# Interface edits in a minibinder against UPF0303 protein RNA01_07950

The target is UPF0303 protein RNA01_07950 from Pseudomonadota.

Target sequence: MSNDRTLLDTLAGQEEAFVFKAFNEITAIEIGEHLLRAAREGNLPVVIDIRTSDRTLFHVALPGSSPDNDDWARRKSNTVLRFHKSSMRVGENYRLKGREVSAELGMDPFDYASHGGSFPVRVIGTGVVAAITVSGMASEDDHGLIVRVLEDYLSDE

Starting binder sequence: RDFLKNFTLRMLRRMLQVTRAEIRLLRERLRATPAGQGEERARIASRIFALEEREFAVEQAIAEQER

Predicted starting complex, target first:
Amino acid sequence: MSNDRTLLDTLAGQEEAFVFKAFNEITAIEIGEHLLRAAREGNLPVVIDIRTSDRTLFHVALPGSSPDNDDWARRKSNTVLRFHKSSMRVGENYRLKGREVSAELGMDPFDYASHGGSFPVRVIGTGVVAAITVSGMASEDDHGLIVRVLEDYLSDE
Amino acid sequence: RDFLKNFTLRMLRRMLQVTRAEIRLLRERLRATPAGQGEERARIASRIFALEEREFAVEQAIAEQER
């Protein structure tokens, strides 16, 4: 078991780097469309979801995904909206502490998941207002798709 | 830090601009926070300090890439 904090530091750095100047329904559509384009080009069997605590702003299910992916997307997004950290960062933090993810969250596992694939929308001056989620691949691949799209999207802003 | 080496100059410059904007907003918020809210003032000041550390790290990363 590695006590290497490199991944945790990388994840924290991504979340500090990918900070939004603004976020609204149009921002969600634009990011969702970039994710959808990438997923279609790669024939990725994923669900893509962008939501706030009380609204779904973008949701698609691509061929090869299943309702289980929709449920994982919901649970991963709940983790982001509760902890204000990416779902992968929450999971990695507890892994480094040597604790079980679901037990360490102190939350009903039917409502939360700490696998990679959900990322916080943090707006300067405000905080985390939404979660961007992909479900259908390995944790690292779900997370990585979001990060690649965000880097490109935010660089062009 | 080594993480910042993975970003383009374009992204680093954006990160610098955003970091500086957040520092300005938080300094305004701190000035507007009543003295009787010491815990809130401390949280804001702590965040400003962290952002100033980040600003410096991003500046160093930019300088390193321009070398």

All structures and binding outcomes described here are computed predictions, not measurements.

## The binder's helical face

Round 1 applies F3L+V18M+R54A to the starting design, which serves as the first reference. Binder F3 rests against target T10, G13 and Q14, binder V18 against target V19 and K21, and binder R54 against target E16. Modeling suggests that the binder loses much of its affinity. No reliable pose emerges, and the loss cannot be assigned to any single edit.

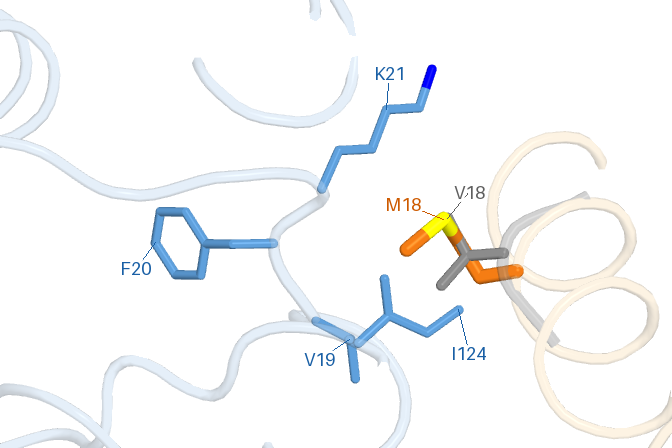
Binder edit V18M, with the old side chain in gray, the new one in orange and target V19, F20, K21 and I124 in blue. The close-ups each come from a single predicted structure, whose polar contacts are dashed; some don't hold up in repeat predictions, and the text doesn't count them.

Round 2 makes M11G, at a methionine lying against target A17 and F18. The variant shows far poorer predicted binding and cannot be placed with confidence. Glycine probably both empties a hydrophobic contact and destabilizes the binder's second helix.

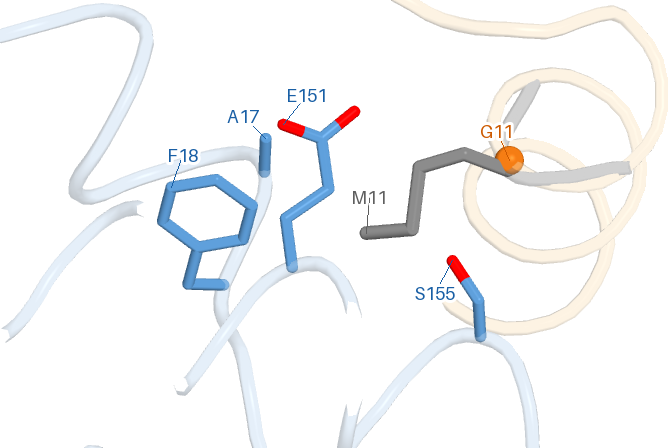
M11G, superposed on the reference pose, near target A17, F18, E151 and S155.

Round 3 tests E22N, replacing a glutamate that forms a salt bridge with target R122. The variant underperforms the reference in prediction. Its pose is uncertain, but a neutral amide cannot keep the charge pairing, which may account for the loss.

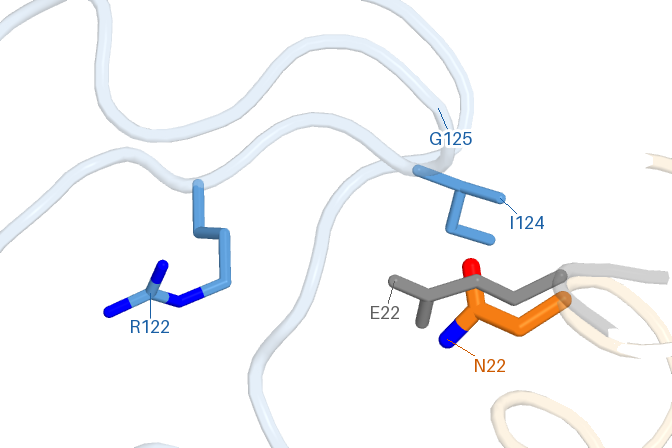
E22N with target R122, I124 and G125.

Round 4 introduces R14K. The arginine hydrogen-bonds to the backbone of target V19 and L154, leans on L154 and pairs with target E157. Once R14K is in the sequence, expected affinity is much lower, and no dependable pose remains. Lysine keeps the charge, so the site probably needs the reach and hydrogen-bonding geometry of arginine's guanidinium group.

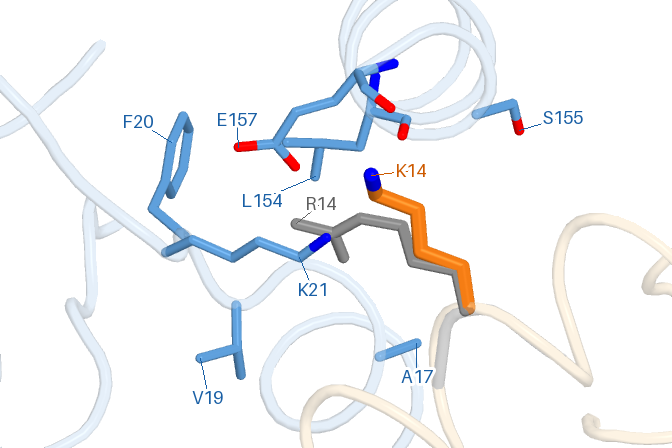
R14K, superposed on the reference pose, near target V19, K21, L154 and E157.

Round 5, R14N+R29S, changes the same arginine and another that has no lasting target contact. Modeling suggests a large loss of affinity, with the complex unresolved. Asparagine is probably too short to replace binder R14, although an effect of R29S cannot be excluded.

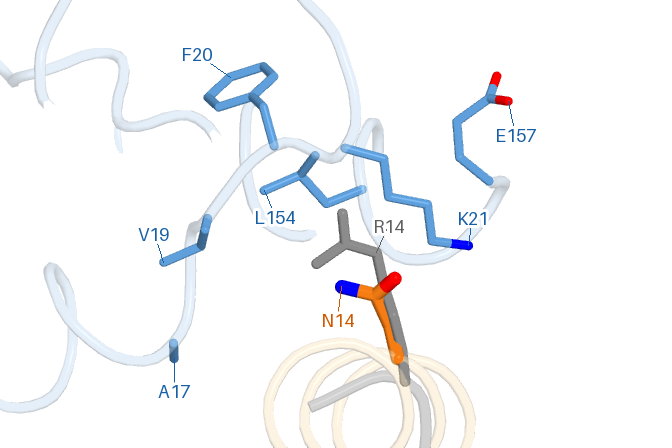
R14N with target V19, K21, L154 and E157.

## Around the target's N-terminal helix

Round 6 makes F3N, removing the ring that lies on target T10, G13 and Q14. The variant shows better predicted binding and becomes the reference. Binder N3 only grazes target D9, and the pose shifts. Binder F7 leaves target A17 and gains T10 and G13, while binder R10 reaches target E151. Packing of binder R14 on target L154 and of binder R54 on target E16 is lost. The benefit seems to come from this reseating more than from the asparagine's own contact.

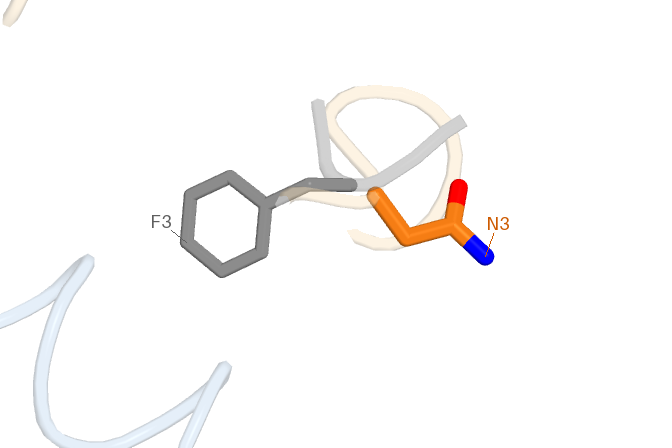
F3N, with the old binder superposed on the new pose and no target residue near enough to draw.

Round 7 applies R1F+M15V+L25V. In the reference, binder R1 brushes target D9, binder M15 covers target G13, E16 and A17, and binder L25 meets target I124 and G125. This set falls far below the reference in prediction. Binder F1 finds no steady partner, V15 keeps only target A17, V25 scarcely reaches its neighbors, and F7 loses target T10. The short valines plausibly leave both patches underfilled, though neither edit is tested alone.

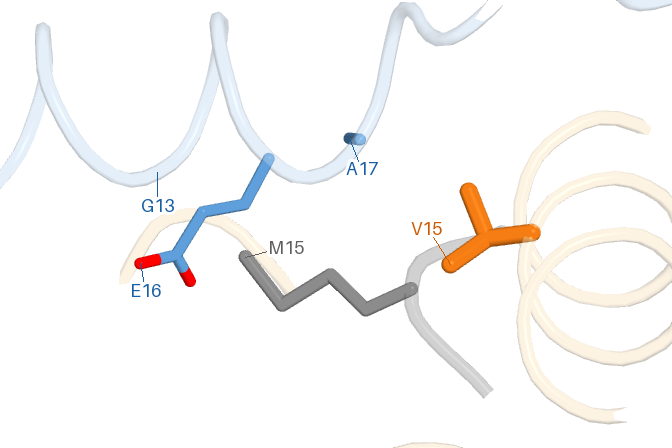
M15V with target G13, E16 and A17.

Round 8 tests D2P+R10K+L25V. Binder D2 lightly contacts target D9, binder R10 forms a salt bridge with target E151, and binder L25 lies on target I124 and G125. With these edits in place, expected affinity is lower. In a shifted pose, binder P2 meets target A12 and E16, binder K10 contacts target S155 and pairs with D156, and binder V25 disengages. Binder F7 trades target T10 for Q14 and A17. The new contacts apparently do not make up for those given up.

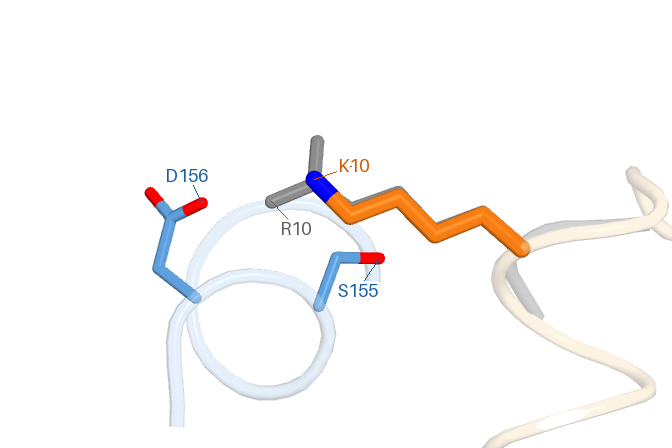
R10K near target S155 and D156, with the old binder superposed on the new pose.

Round 9 introduces M15Y, at the methionine covering target G13, E16 and A17. Modeling suggests that the binder loses affinity. The tyrosine stays on target E16 and A17 and hydrogen-bonds to E16, but leaves G13. Binder R54 loses its salt bridge to target E16, binder R14 its bond to the target A17 backbone, and binder F7 its contact with target T10. R14 also gains target L154 but nears the like-charged K21. In this background, accommodating the ring may cost more than its hydrogen bond returns.

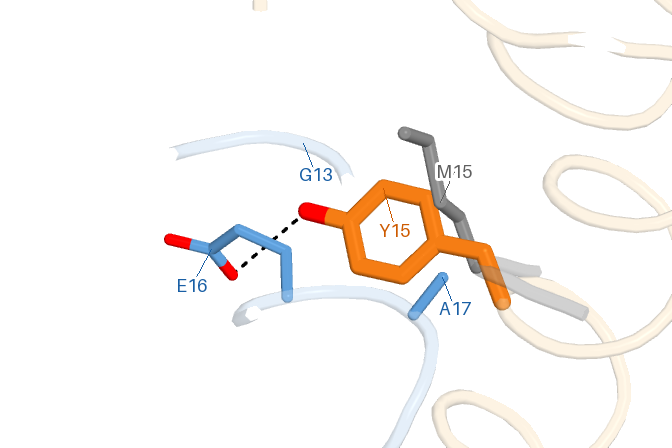
M15Y with target G13, E16 and A17.

## The second helix, between the target's terminal segments

Round 10 makes R1S+R14V+A21W. Binder R1 and A21 make glancing contact with target D9 and I124, respectively, while binder R14 bonds to the backbone of target A17, V19 and L154 and pairs with E157. The variant shows much poorer predicted binding and no credible pose. Valine's side chain can make none of these polar interactions, a likely cause, though the bulky tryptophan may contribute.

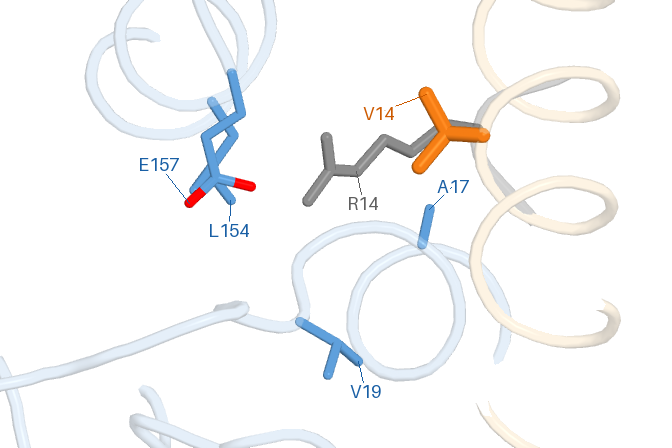
R14V, superposed on the reference pose, near target A17, V19, L154 and E157.

Round 11, R1H+R14D+R29V, again replaces binder R1 and R14, along with R29, which now hydrogen-bonds to the backbone of target G125. The set is predicted to underperform the reference by a wide margin, and its placement is uncertain. Aspartate would put negative charge near target E157 and backbone carbonyls, while valine would forfeit the G125 bond.

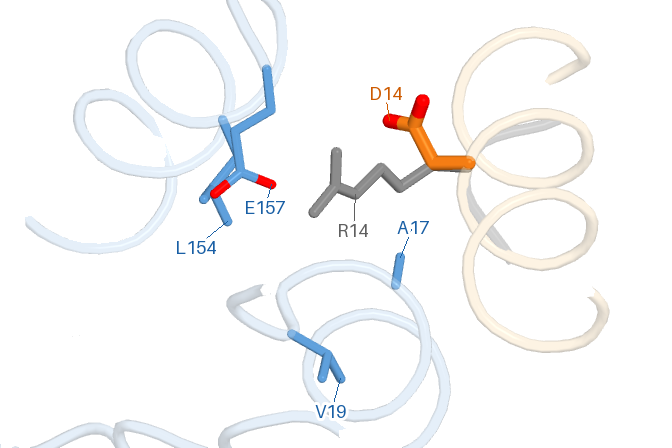
R14D, superposed on the reference pose, near target A17, V19, L154 and E157.

Round 12 applies N3Y+M15Y+F49A. Binder N3 grazes target D9, binder M15 covers target G13, E16 and A17, and binder F49 has no persistent target contact. Once these edits are in the sequence, predicted affinity is higher, and all three are carried forward. Binder Y3 lies against target D9 and T10, and binder Y15 keeps the methionine's contacts while hydrogen-bonding to target E16. Binder T8 gains a hydrogen bond to target E151, and binder R14 leaves target A17 to lean on L154. Because M15Y alone is unfavorable in round 9, the gain appears to require one or both accompanying edits.

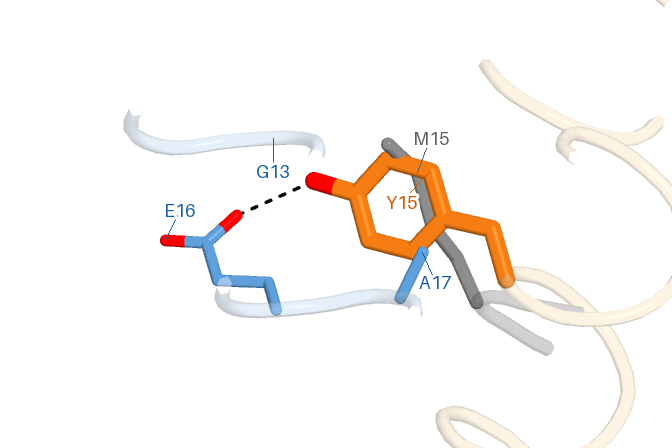
M15Y in the round 12 variant, with target G13, E16 and A17.

Round 13 tests R10K+R14E+L25V. Binder R10 pairs with target E151 and D152, binder R14 bonds to the target V19 backbone and touches L154, and binder L25 meets target I124. Modeling suggests a steep drop in affinity, with no well-defined complex. Charge reversal at position 14 is a plausible cause, but the other two edits also occur in the unfavorable set of round 8.

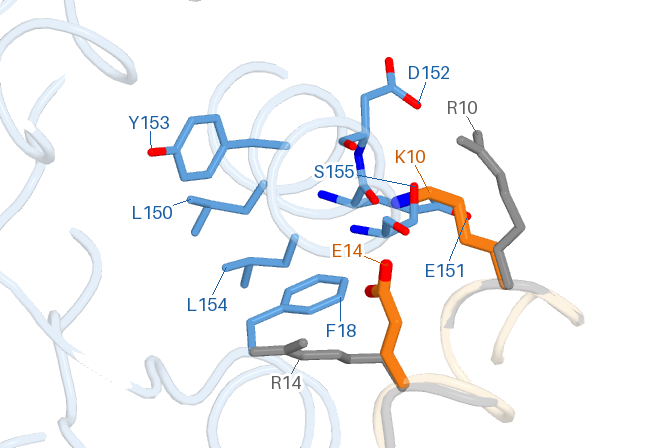
R14E and R10K, superposed on the reference pose, near target F18, E151, D152 and L154.

## The hydrophobic contacts at target V19 and I124

Round 14 makes V18I+L25I, at residues resting on target V19 and I124, respectively. The variant shows better computed binding and becomes the reference. Both isoleucines keep the same partners, so the contacts alone do not explain the gain. The extra carbon at position 18 may give a closer fit.

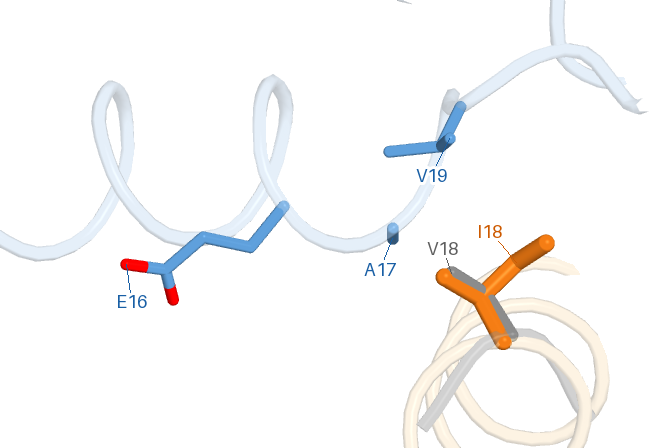
V18I with target E16, A17 and V19.

Round 15 introduces I18V, shortening the side chain on target V19 while retaining binder I25. The variant underperforms the reference in prediction. Valine still touches target V19, but this isolated reversal supports a contribution from binder I18, perhaps through fuller packing or isoleucine's greater helix propensity. The separate effect of L25I remains unknown.

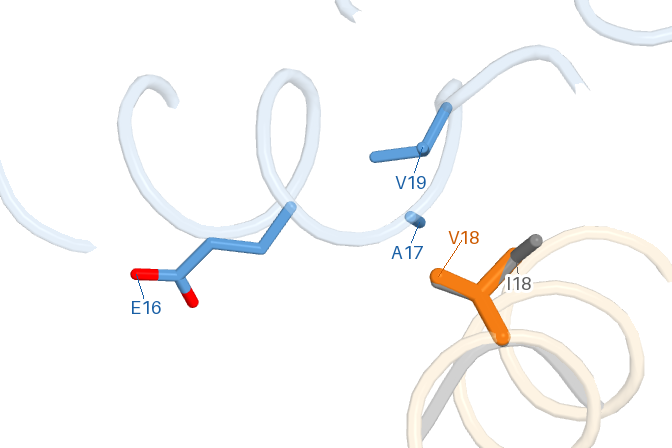
I18V with target E16, A17 and V19.

## The center of the interface

Round 16 applies N6R+Y15N. Binder N6 hydrogen-bonds to target T10, and binder Y15 spans target G13, E16 and A17, bonding to E16. With this pair in the sequence, expected affinity is far lower, and no trustworthy pose is found. Asparagine probably cannot cover the tyrosine's patch, and arginine may be too long to preserve the T10 bond.

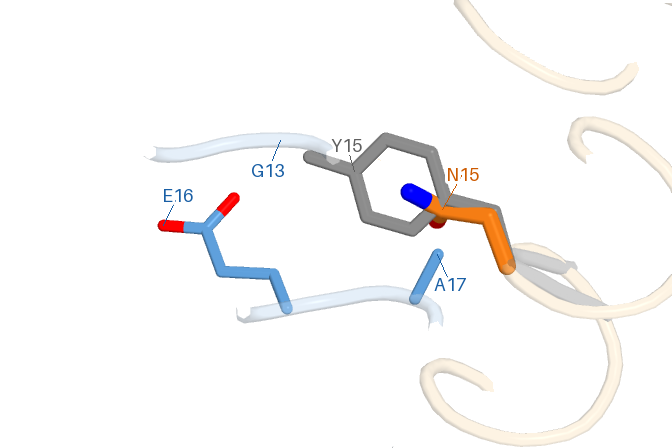
Y15N, superposed on the reference pose, near target G13, E16 and A17.

Round 17 tests M11Y, at the methionine now seated on target Q14 and F18. Modeling suggests that the binder loses a great deal of affinity. The tyrosine bonds to the target A17 backbone and touches A17, F18, E151, L154 and S155. However, binder Y3 moves from target D9 and T10 to G13, binder N6 loses its bond to target T10, and binder F7 gains target A17 and F18. The rigid ring appears to win its contacts by displacing the binder's first helix.

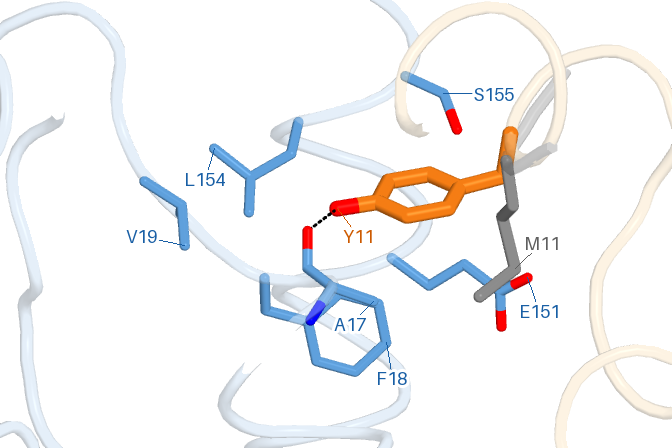
M11Y near target A17, F18, E151, L154 and S155, with the old binder superposed on the new pose.

Round 18 makes R10K+Y15W+I25P. Binder R10 lies along target E151, pairs with D152 and hydrogen-bonds to S155. Binder Y15 covers target G13, E16 and A17, and binder I25 meets target I124. The variant shows far poorer predicted binding, without a reliable pose. Proline probably distorts the second helix, tryptophan lacks tyrosine's hydroxyl and lysine offers less hydrogen bonding than arginine, but these effects cannot be separated.

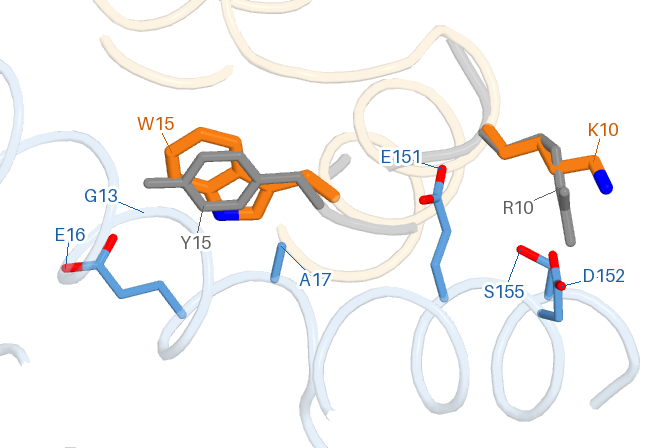
Y15W and R10K with target G13, E16, A17, E151, D152 and S155.

Round 19, R10H+R14A+Q17R, again replaces the arginine facing target E151, D152 and S155. Binder R14 lies on target F18 and L154, bonds to the V19 and L154 backbone and pairs with E157, while binder Q17 skims target K21. The set ranks far below the reference in prediction, and its bound geometry is unresolved. Removing both arginines likely strips key polar contacts, and binder R17 may repel target K21.

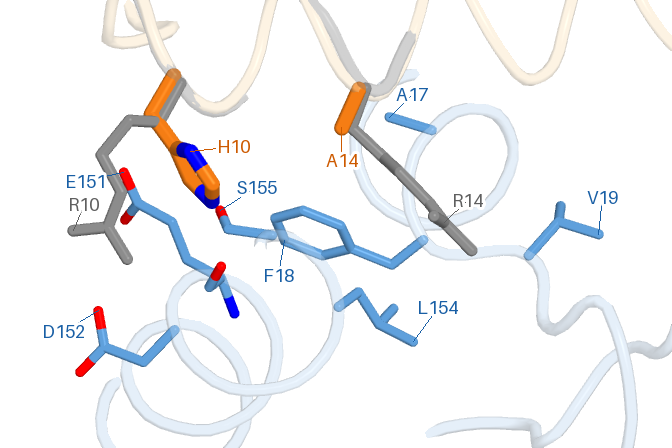
R14A and R10H, superposed on the reference pose, near target F18, V19, E151, D152, L154 and S155.

## The interface as a whole

The best design is that of round 14. It differs from the start by F3Y+M15Y+V18I+L25I+F49A and is predicted to bind far better.

Best binder sequence: RDYLKNFTLRMLRRYLQITRAEIRILRERLRATPAGQGEERARIASRIAALEEREFAVEQAIAEQER

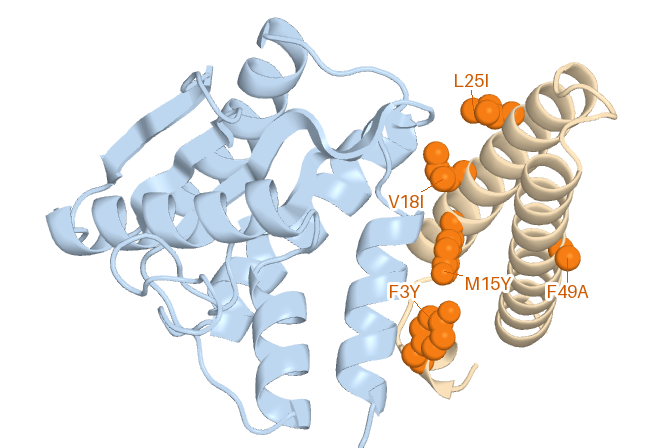
The whole final complex, with the target in pale blue, the binder in pale orange and side chains that differ from the start as orange spheres.

The predictions favor an interface carried by the binder's second helix, most clearly by R14 and M11. Position 14 calls for arginine, which links the backbone of target V19 and L154 and pairs with E157. Even lysine is a poor substitute. Position 11 suits a flexible hydrophobic side chain against target F18, with both glycine and tyrosine strongly disfavored. Isoleucine is preferred to valine at position 18, against target V19. Glutamate is preferred to asparagine at position 22, although in the best design it rests on target I124 instead of pairing with R122.

With less certainty, since the evidence comes from combined edits, the predictions favor binder R10 beside the acidic target E151 and D152, and leucine or isoleucine at position 25 against target I124. Binder Y15, over target G13, E16 and A17, is favored together with binder Y3 and A49, but not as a lone edit. The changes to avoid are replacing R14, shortening the side chains at positions 11, 15, 18 and 25, placing glycine or proline in the second helix, and adding central bulk that pulls the first helix off target D9 and T10.